# Antibody substitutions against NAD kinase

Our target was NAD kinase (nadK) from Syntrophomonas wolfei subsp. wolfei.

Target sequence: MKIILVNNRFKENTEKKAQEIAGQLSALNVEVIIDNGLDEPYAGTVDFIMVLGGDGTMLRAARRYGQRAIPVLGVNMGTVGFLSNIEINELAEYLPLILREEYSLEARMMLEVAVFQQQSLLTRVFCLNELLLRSNSPRMLSFALEISGQKLEPYRGDGLIVSTTTGSTAYSLSAGGPIADPQLDAFIVTPVASHIINKRPLVVSPEREISLHLLEEREAIIGIDGQIKMDFGAENRVLIKRAPHPLLMVNLKAKPFFTSIDRSLQRQ

Starting antibody Fv: VH: QVQLVESGGGVVQPGRSLRLSCTASGFTFSSSNVHWVRQAPGKGLEWVAAITYEGSNTYYAESVKGRFTISRDNSKNILFLQMDSLRLEDTAVYYCAKDRIYFSASLYGMDVWGQGTLVTFSS VL: DIQMTQSPSSVSASVGDRVTITCRASQGIAYWLNWYQQKPGKAPKLLIYAAKFRQSGVPSRFSGSGSGSDFTLTISSLQPEDFATYYCQQDNNRPLTFGGGTKVEHK

Co-folded model of the target and the binder:
Amino acid sequence: MKIILVNNRFKENTEKKAQEIAGQLSALNVEVIIDNGLDEPYAGTVDFIMVLGGDGTMLRAARRYGQRAIPVLGVNMGTVGFLSNIEINELAEYLPLILREEYSLEARMMLEVAVFQQQSLLTRVFCLNELLLRSNSPRMLSFALEISGQKLEPYRGDGLIVSTTTGSTAYSLSAGGPIADPQLDAFIVTPVASHIINKRPLVVSPEREISLHLLEEREAIIGIDGQIKMDFGAENRVLIKRAPHPLLMVNLKAKPFFTSIDRSLQRQ
Amino acid sequence: QVQLVESGGGVVQPGRSLRLSCTASGFTFSSSNVHWVRQAPGKGLEWVAAITYEGSNTYYAESVKGRFTISRDNSKNILFLQMDSLRLEDTAVYYCAKDRIYFSASLYGMDVWGQGTLVTFSS
Amino acid sequence: DIQMTQSPSSVSASVGDRVTITCRASQGIAYWLNWYQQKPGKAPKLLIYAAKFRQSGVPSRFSGSGSGSDFTLTISSLQPEDFATYYCQQDNNRPLTFGGGTKVEHK
Repeated sequence: MKIILVNNRFKENTEKKAQEIAGQLSALNVEVIIDNGLDEPYAGTVDFIMVLGGDGTMLRAARRYGQRAIPVLGVNMGTVGFLSNIEINELAEYLPLILREEYSLEARMMLEVAVFQQQSLLTRVFCLNELLLRSNSPRMLSFALEISGQKLEPYRGDGLIVSTTTGSTAYSLSAGGPIADPQLDAFIVTPVASHIINKRPLVVSPEREISLHLLEEREAIIGIDGQIKMDFGAENRVLIKRAPHPLLMVNLKAKPFFTSIDRSLQRQ
Repeated sequence: QVQLVESGGGVVQPGRSLRLSCTASGFTFSSSNVHWVRQAPGKGLEWVAAITYEGSNTYYAESVKGRFTISRDNSKNILFLQMDSLRLEDTAVYYCAKDRIYFSASLYGMDVWGQGTLVTFSS
Repeated sequence: DIQMTQSPSSVSASVGDRVTITCRASQGIAYWLNWYQQKPGKAPKLLIYAAKFRQSGVPSRFSGSGSGSDFTLTISSLQPEDFATYYCQQDNNRPLTFGGGTKVEHK
């Protein structure tokens, strides 16, 4: 059995804990690959991914490995979030179930994001929470939103968020979007400080294609999961689709989404 | 240099067929939606048809629907207009034009035009 | 189909004049209106897209305004190369439709 152990090198207790867990797994004849974010993603075949940390570390793991259809377990290291399943002090209790593959999987929709400069593909990324388009200056953006070839009235404001249902509790919520059940597949399209009165958040079928482009030159950026930033100008376009594969999240312990919403949101 | 060149125009008899071609160069043809627009002598512009960049959707003006067929060959960078059941009112210069936004399922204006090919009728 | 009505059908003007051309849509088209310039024997040239944004290389004396169903193209100080026919065209709905054109000619 081969496992990737994902941690955040810049959180001092996670690196030490990752080495301890790797030692425990090695003693059980489990091959361990540590991904602390410094190297390229591991390209070989693996059976399981264990994420040590909070939602941010899970987002990085999802971007790196989410399209590979590998079970991913979130292990909380302190701060309660939306994406962890068990606590670090519970890992020894659940480890036998992990090794026997006695767990269920929950599929979480991801976004496929393609950014173009004119006719050239600049990058293709996958994300778990959201794409953000926002102004990078005091000036508002004027931009076009297209949903499956249907042009909406031009947007004017600070920007726009396209999120998954998993991302509904992240930036989309702060911008006025709804909380969505993460078991649903949908896009949530949330304007940021719109100057157009009737620009309300939209919930959109996951079968739609969403595209954005600026109507005039402005300093703008594209943000991915709040962790990747790209400059965005009038020569650029972004295309957003449902990713080919969902993130496969491991359930070892019941985590009722609806009864935990208030506690999880208060951690900020 | 982005360029579109029409060909296939000529003198035909009413009720016959004609096939127009538009050859594209200087850009990635398969990234662009493309149009046919016509202009009768001394008259205004009339949009005729459009086809999306992957060829999955076609759109027509009512005046040509059922008679004209737009198509594209992305491997050869060619746009076509098959014109069947031609009428005297189809007399025009036919332009091909590129839509301004790449990789879009919608239409946003025509930024590059060919020089046109003339279709006329013999008596 | 959305009918596009341009006025006037022609304008006699001199170099340096301010020229205003109007375009009315038969129903609301938000901002999805383009303006083209065409000289005799030449293909049209895109000037303005989405009602007010200048295409690259278009001089600043050309400006567009309007929304909904009423739109205006303004040439602030007519130049000798601006004698041409101007067309509006909507891309809010398919089929795409052009206005009838406005010929700007030397007085």

Every structure and effect on binding here came from a prediction model, so take them as presumably sensible estimates rather than measurements.

## The region around the target's Lys151

Let's begin with serine in place of VH Tyr108, in CDR-H3. (I'll number each chain sequentially, and residues without VH or VL are the target's.) The tyrosine had hydrogen-bonded to Glu146 while resting against Lys151 and His213. This substitution was predicted to be strongly deleterious, so the starting design remained our reference, the best so far. The model could no longer place the antibody with confidence. Serine kept a hydroxyl, but probably lacked the reach and surface of the ring.

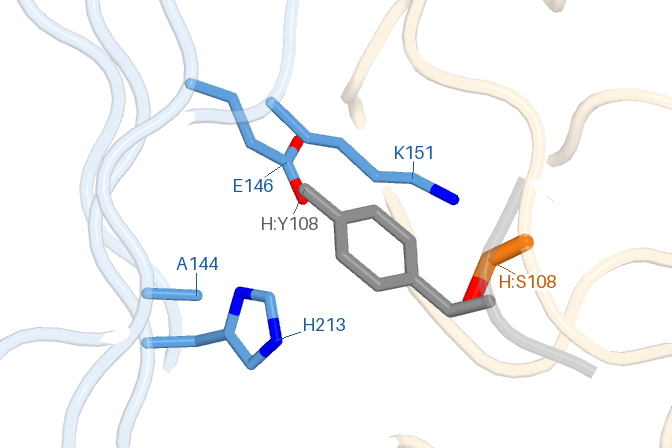
Serine in place of VH Tyr108 is shown with Glu146, Lys151 and His213, the old side chain in gray, the new in orange and the target's residues in blue. Throughout, dashed lines are the polar contacts of just the one model drawn; only those that persist from model to model count as bonds in the text.

Over in CDR-L1, the next design had tyrosine in place of VL Trp32, whose indole lay against Lys151, Pro154 and Leu215. By the model, it was far less likely to bind, and the reference stood. No reliable pose emerged, so I can only suggest that the smaller ring covered this patch too poorly.

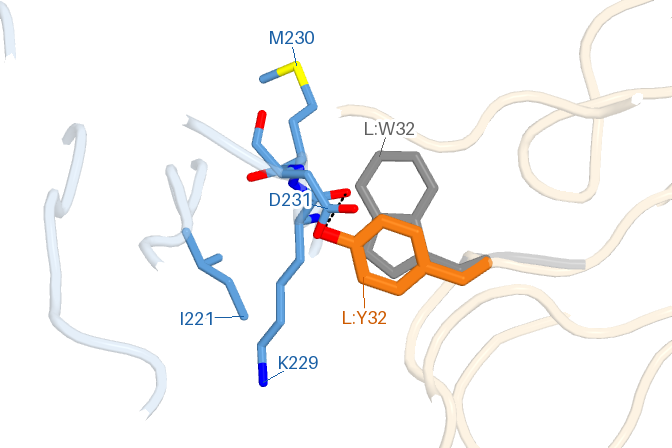
Tyrosine in place of VL Trp32 is shown with the old binder laid onto the new pose, near Ile221, Lys229, Met230 and Asp231.

What about tyrosine in place of VH Leu107? This CDR-H3 leucine had touched the target through its backbone, with a hydrogen bond to Lys151. The substitution was expected to help, and this design became the reference. Tyrosine made the same backbone bond and nothing new, so the contacts didn't explain the gain.

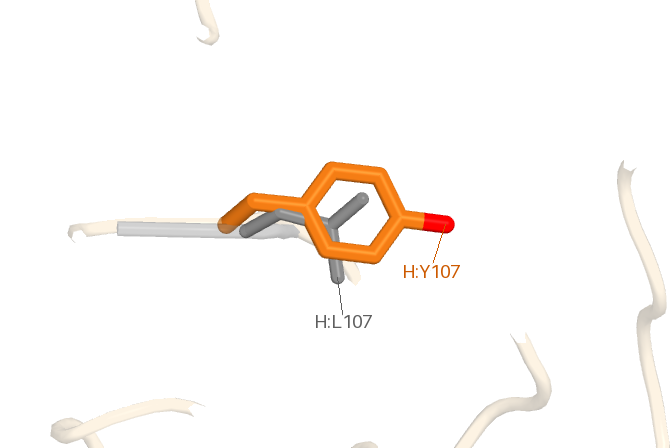
Tyrosine in place of VH Leu107 is shown with no target residue close enough to draw.

Next door came asparagine in place of VH Tyr108, the partner of Glu146, Lys151 and His213. The model expected it to hurt badly, and it was dropped. Asparagine still hydrogen-bonded to Glu146, but the packing against Lys151 and His213 disappeared. Although VH Phe103 picked up Leu239, VH Ala105 lost its bond to Glu146, and VL lost contacts with Glu153 and Leu215. Apparently the hydrogen bond was not enough without the ring.

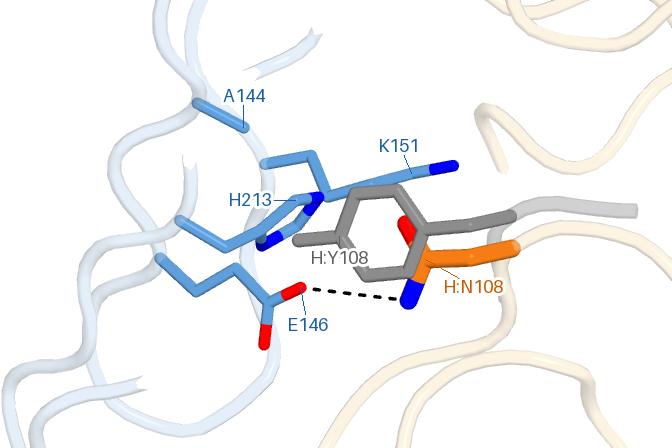
Asparagine in place of VH Tyr108 appears among Ala144, Glu146, Lys151 and His213.

## The aromatic residues of CDR-H3

Now consider a pair: tyrosine in place of VH Phe103, and tryptophan in place of VL Phe53 in CDR-L2. The former had leaned on Phe116 and Gln119, its backbone bonding to Arg237, while the latter had covered Leu215 and Glu216. Together they were predicted to be about neutral, leaving the reference unchanged. The tyrosine added a hydrogen bond to the Gln119 backbone, and the tryptophan also reached Ser142. Either those additions were worth little, or the substitutions offset each other.

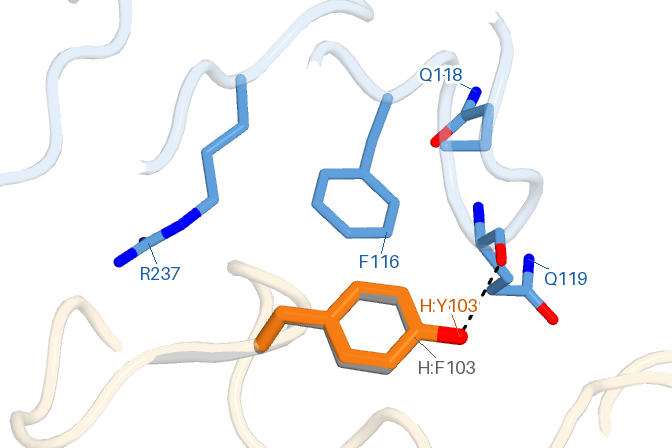
Tyrosine in place of VH Phe103 is drawn with Phe116, Gln118, Gln119 and Arg237.

Another design put glutamine in place of VH Tyr108, again where the side chain met Glu146, Lys151 and His213. Binding became much less likely, by the model, and the tyrosine stayed. The resulting pose was too uncertain to interpret. With serine, asparagine and glutamine all faring poorly, I'd infer that this site needed a broad ring, which polarity alone couldn't replace.

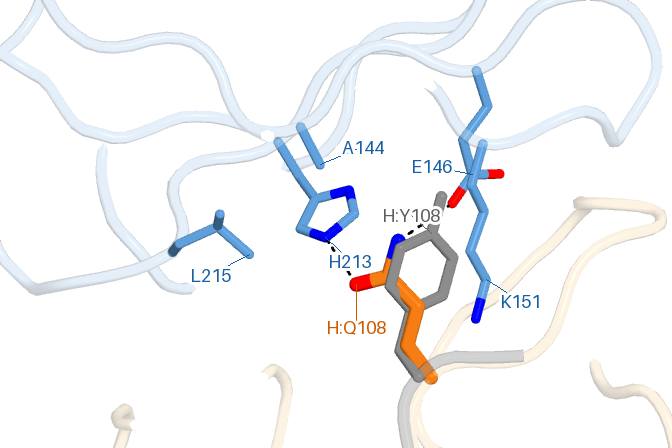
Glutamine in place of VH Tyr108 is shown beside Glu146, Lys151, His213 and Leu215.

Then phenylalanine in place of VH Ser32 was combined with tyrosine in place of VH Phe103. The serine, in CDR-H1, had made no lasting contact, whereas VH Phe103 had engaged Phe116, Gln119 and Arg237. This combination was predicted to be beneficial, and both substitutions entered the reference.

The new phenylalanine settled against Gln119, and the new tyrosine bonded to that residue's backbone while giving up its own backbone bond to Arg237. Nearby, VH Tyr102 gained contact with Phe116 and bonds to the backbones of Glu235 and Arg237, although VH Thr28 and VH Ser106 lost bonds to Gln119 and Gly149, respectively. Closer aromatic packing around Gln119 may have outweighed those losses, but neither substitution was tested alone.

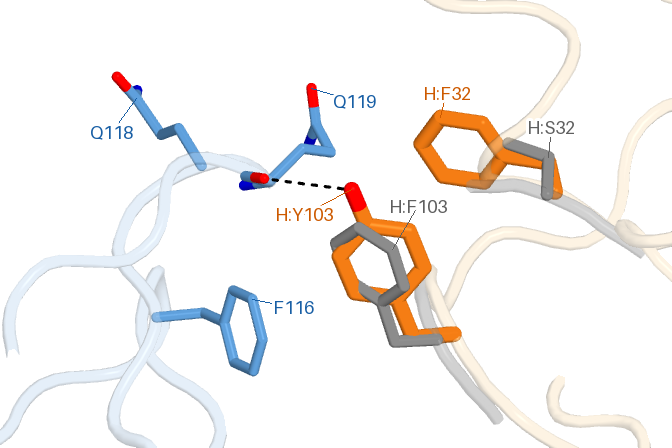
Phenylalanine in place of VH Ser32 and tyrosine in place of VH Phe103 appear with Phe116, Gln118 and Gln119.

From there, we had glutamine in place of VH Tyr102 and histidine in place of VL Tyr31. The VH tyrosine had spread across Phe116, Gln118, Gln119 and Arg237, bonding to Glu235 and Arg237. The VL tyrosine, in CDR-L1, had rested on Glu153 and Pro154. The pair was expected to hurt slightly and wasn't kept. Histidine preserved the VL packing. Glutamine lost most of the ring's packing but bonded to the backbones of Gln119 and Glu235, and VH Thr28 returned to Gln119, which perhaps softened the loss.

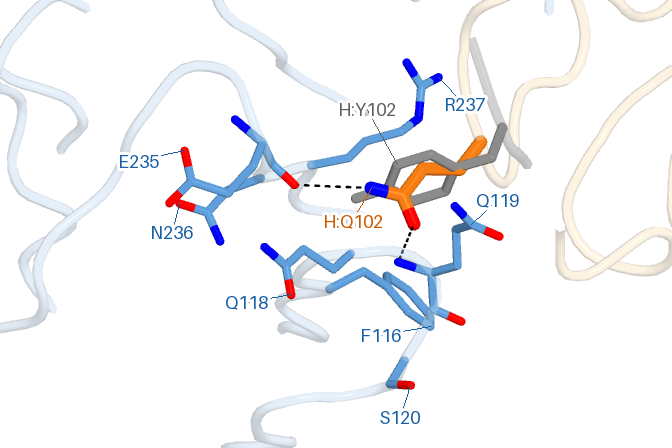
Glutamine in place of VH Tyr102 is drawn with Phe116, Gln118, Gln119, Glu235 and Arg237.

## The VL side, along the target's Pro154 and Leu215

Take phenylalanine in place of VL Tyr31, together with tryptophan in place of VL Tyr49. The first had sat against Glu153 and Pro154, and the second, a framework residue, had hydrogen-bonded to the Leu215 backbone. The predicted effect was strongly deleterious, so the reference held. Phenylalanine kept the same neighbors, but tryptophan merely touched Leu215, and VL Trp32 lost a bond to the Leu152 backbone. I suspect the bulkier framework residue disturbed the fit, though this pair couldn't establish that.

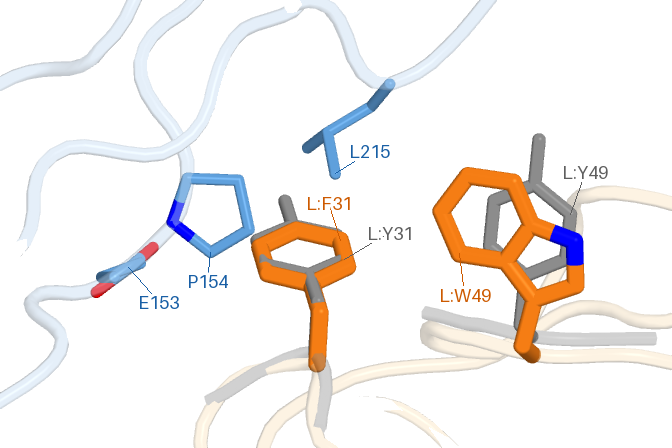
Phenylalanine in place of VL Tyr31 and tryptophan in place of VL Tyr49 are shown with Glu153, Pro154 and Leu215.

The following design carried lysine in place of VH Tyr107, whose backbone bonded to Lys151, and alanine in place of VL Tyr31, the ring on Glu153 and Pro154. The model judged it far less likely to bind, and neither substitution went forward. There was no trustworthy pose to inspect. A positive charge near Lys151 might have been unwelcome, or alanine might have offered Glu153 and Pro154 too little.

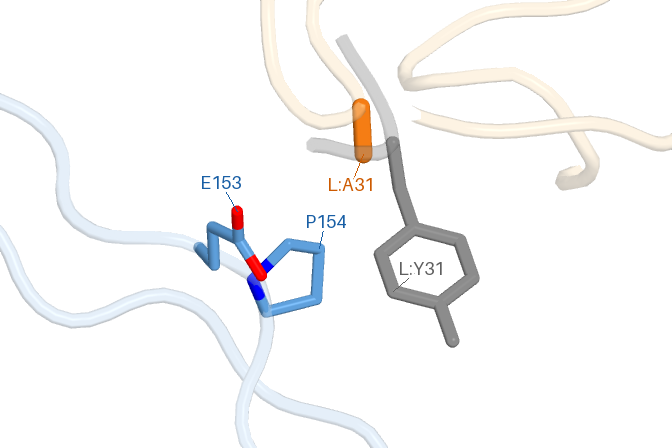
Alanine in place of VL Tyr31 appears beside Glu153 and Pro154.

And histidine in place of VH Ala105, with serine in place of VL Tyr31? The alanine, in CDR-H3, had bonded through its backbone to Glu146, and the tyrosine still lay on Glu153 and Pro154. These substitutions were expected to help, giving us a new reference. Histidine kept the backbone bond, while serine hydrogen-bonded to Glu153 and stayed against Pro154. VH Tyr103 also recovered its bond to Arg237, and VL Trp32 reached Ala144. A small hydroxyl donor plausibly suited the acidic Glu153, but the credit belonged to the pair.

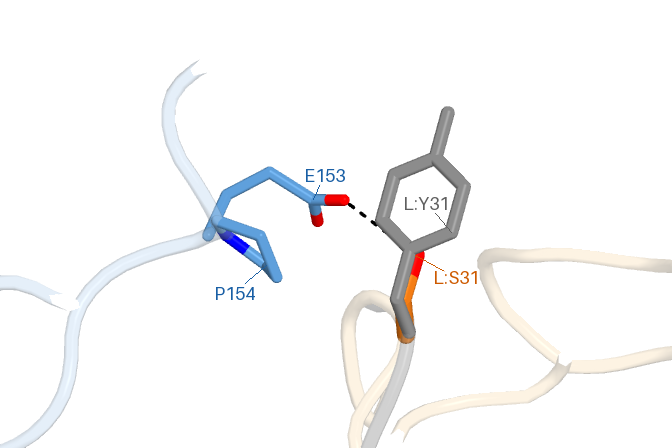
Serine in place of VL Tyr31 appears beside Glu153 and Pro154.

Next were glutamine in place of VH His105, backbone-bonded to Glu146, and phenylalanine in place of VL Trp32. By now that tryptophan touched Ala144, Lys151, Leu152, Pro154 and Leu215, and bonded to the Leu152 backbone. Predicted to be deleterious, the pair was set aside. Glutamine preserved the Glu146 bond. Phenylalanine picked up Glu153 but lost Ala144, Leu215 and the hydrogen bond. As with the earlier tyrosine, a single ring seemed a poor replacement for the indole.

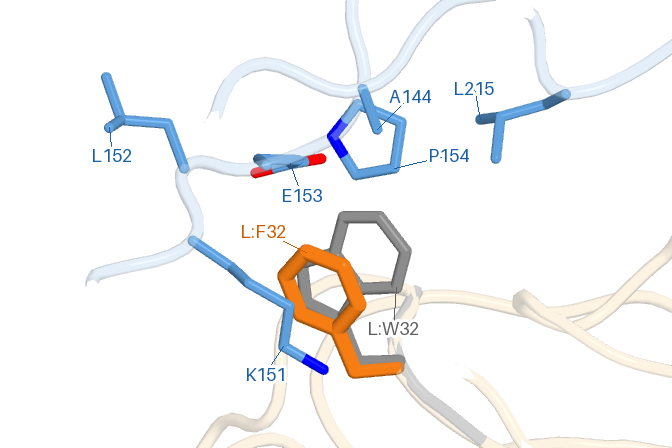
Phenylalanine in place of VL Trp32 is drawn with Ala144, Lys151, Leu152, Glu153, Pro154 and Leu215.

## The CDR-H3 serines beside the target's Glu146

Back in CDR-H3, consider asparagine in place of VH Ser106, which had nestled among Glu146, Gly149 and Lys151. This design was less likely to bind than the reference, by the model, so serine remained. Asparagine made hydrogen bonds to Lys151 and the Gly149 backbone, but VH Tyr103 and VH His105 lost their backbone bonds to Arg237 and Glu146. The larger side chain probably gained its bonds by shifting the loop.

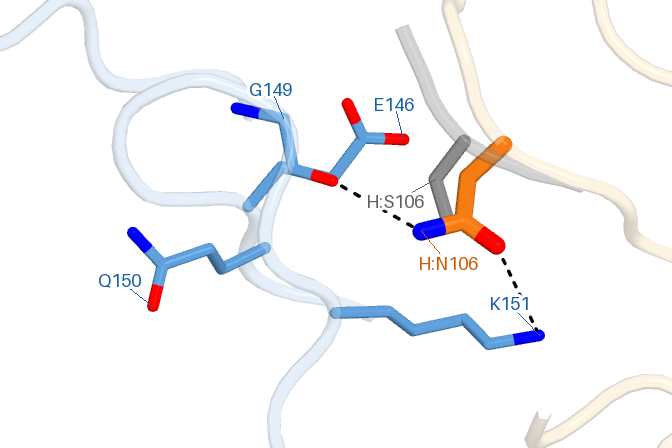
Asparagine in place of VH Ser106 is shown with Glu146, Gly149, Gln150 and Lys151.

Nearby came arginine in place of VH Ser104, which had hydrogen-bonded to Glu146. It was expected to hurt a great deal and wasn't adopted. Rather than pairing with Glu146, arginine reached Ser211, bonded to His213 and the Leu212 backbone, and ended up near the positive Arg237. Both VH Tyr102 and VH Tyr103 lost their hydrogen bonds with Arg237, suggesting that bulk and charge repulsion had pried the loop away.

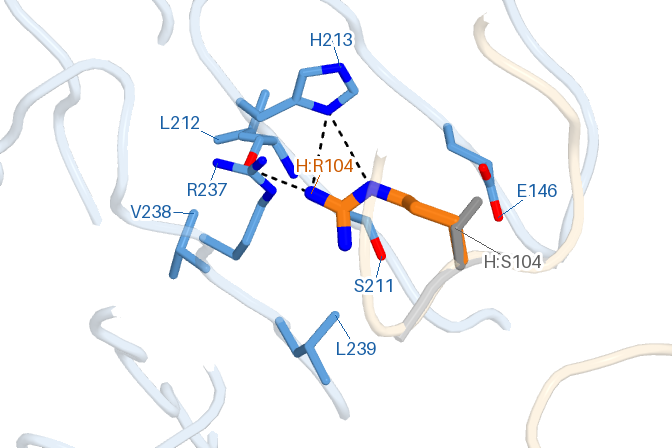
Arginine in place of VH Ser104 is drawn with Glu146, Ser211, Leu212, His213 and Arg237.

## The interface as a whole

The best design overall carried phenylalanine in place of VH Ser32, tyrosine in place of both VH Phe103 and VH Leu107, histidine in place of VH Ala105, and serine in place of VL Tyr31. By the model, it was far more likely to bind than the start, and its interface was predicted with confidence.

Final design: VH: QVQLVESGGGVVQPGRSLRLSCTASGFTFSSFNVHWVRQAPGKGLEWVAAITYEGSNTYYAESVKGRFTISRDNSKNILFLQMDSLRLEDTAVYYCAKDRIYYSHSYYGMDVWGQGTLVTFSS VL: DIQMTQSPSSVSASVGDRVTITCRASQGIASWLNWYQQKPGKAPKLLIYAAKFRQSGVPSRFSGSGSGSDFTLTISSLQPEDFATYYCQQDNNRPLTFGGGTKVEHK

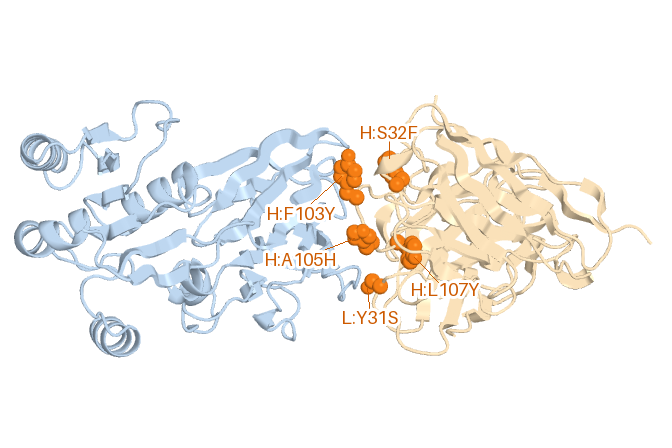
The whole final complex is shown with the target in pale blue, the binder in pale orange and side chains that differ from the start as orange spheres.

So what did this target want? The predictions favored tyrosine at VH 108, combining packing on Lys151 and His213 with a bond to Glu146, and tryptophan at VL 32, spanning Lys151, Pro154 and Leu215. Around Phe116 and Gln119 they favored aromatics at VH 32, 102 and 103, and beside Glu146, small serines at VH 104 and 106. Tyrosine was preferred to leucine at VH 107, for no visible reason. Serine at VL 31, tyrosine at VL 49 and histidine at VH 105 were also favored, though, like the aromatics around Gln119, only on the evidence of paired substitutions.

The predictions argued against shrinking the rings at VH 108 and VL 32, putting positive charge near Arg237, or adding bulk that cost CDR-H3 its backbone hydrogen bonds to the target's strands.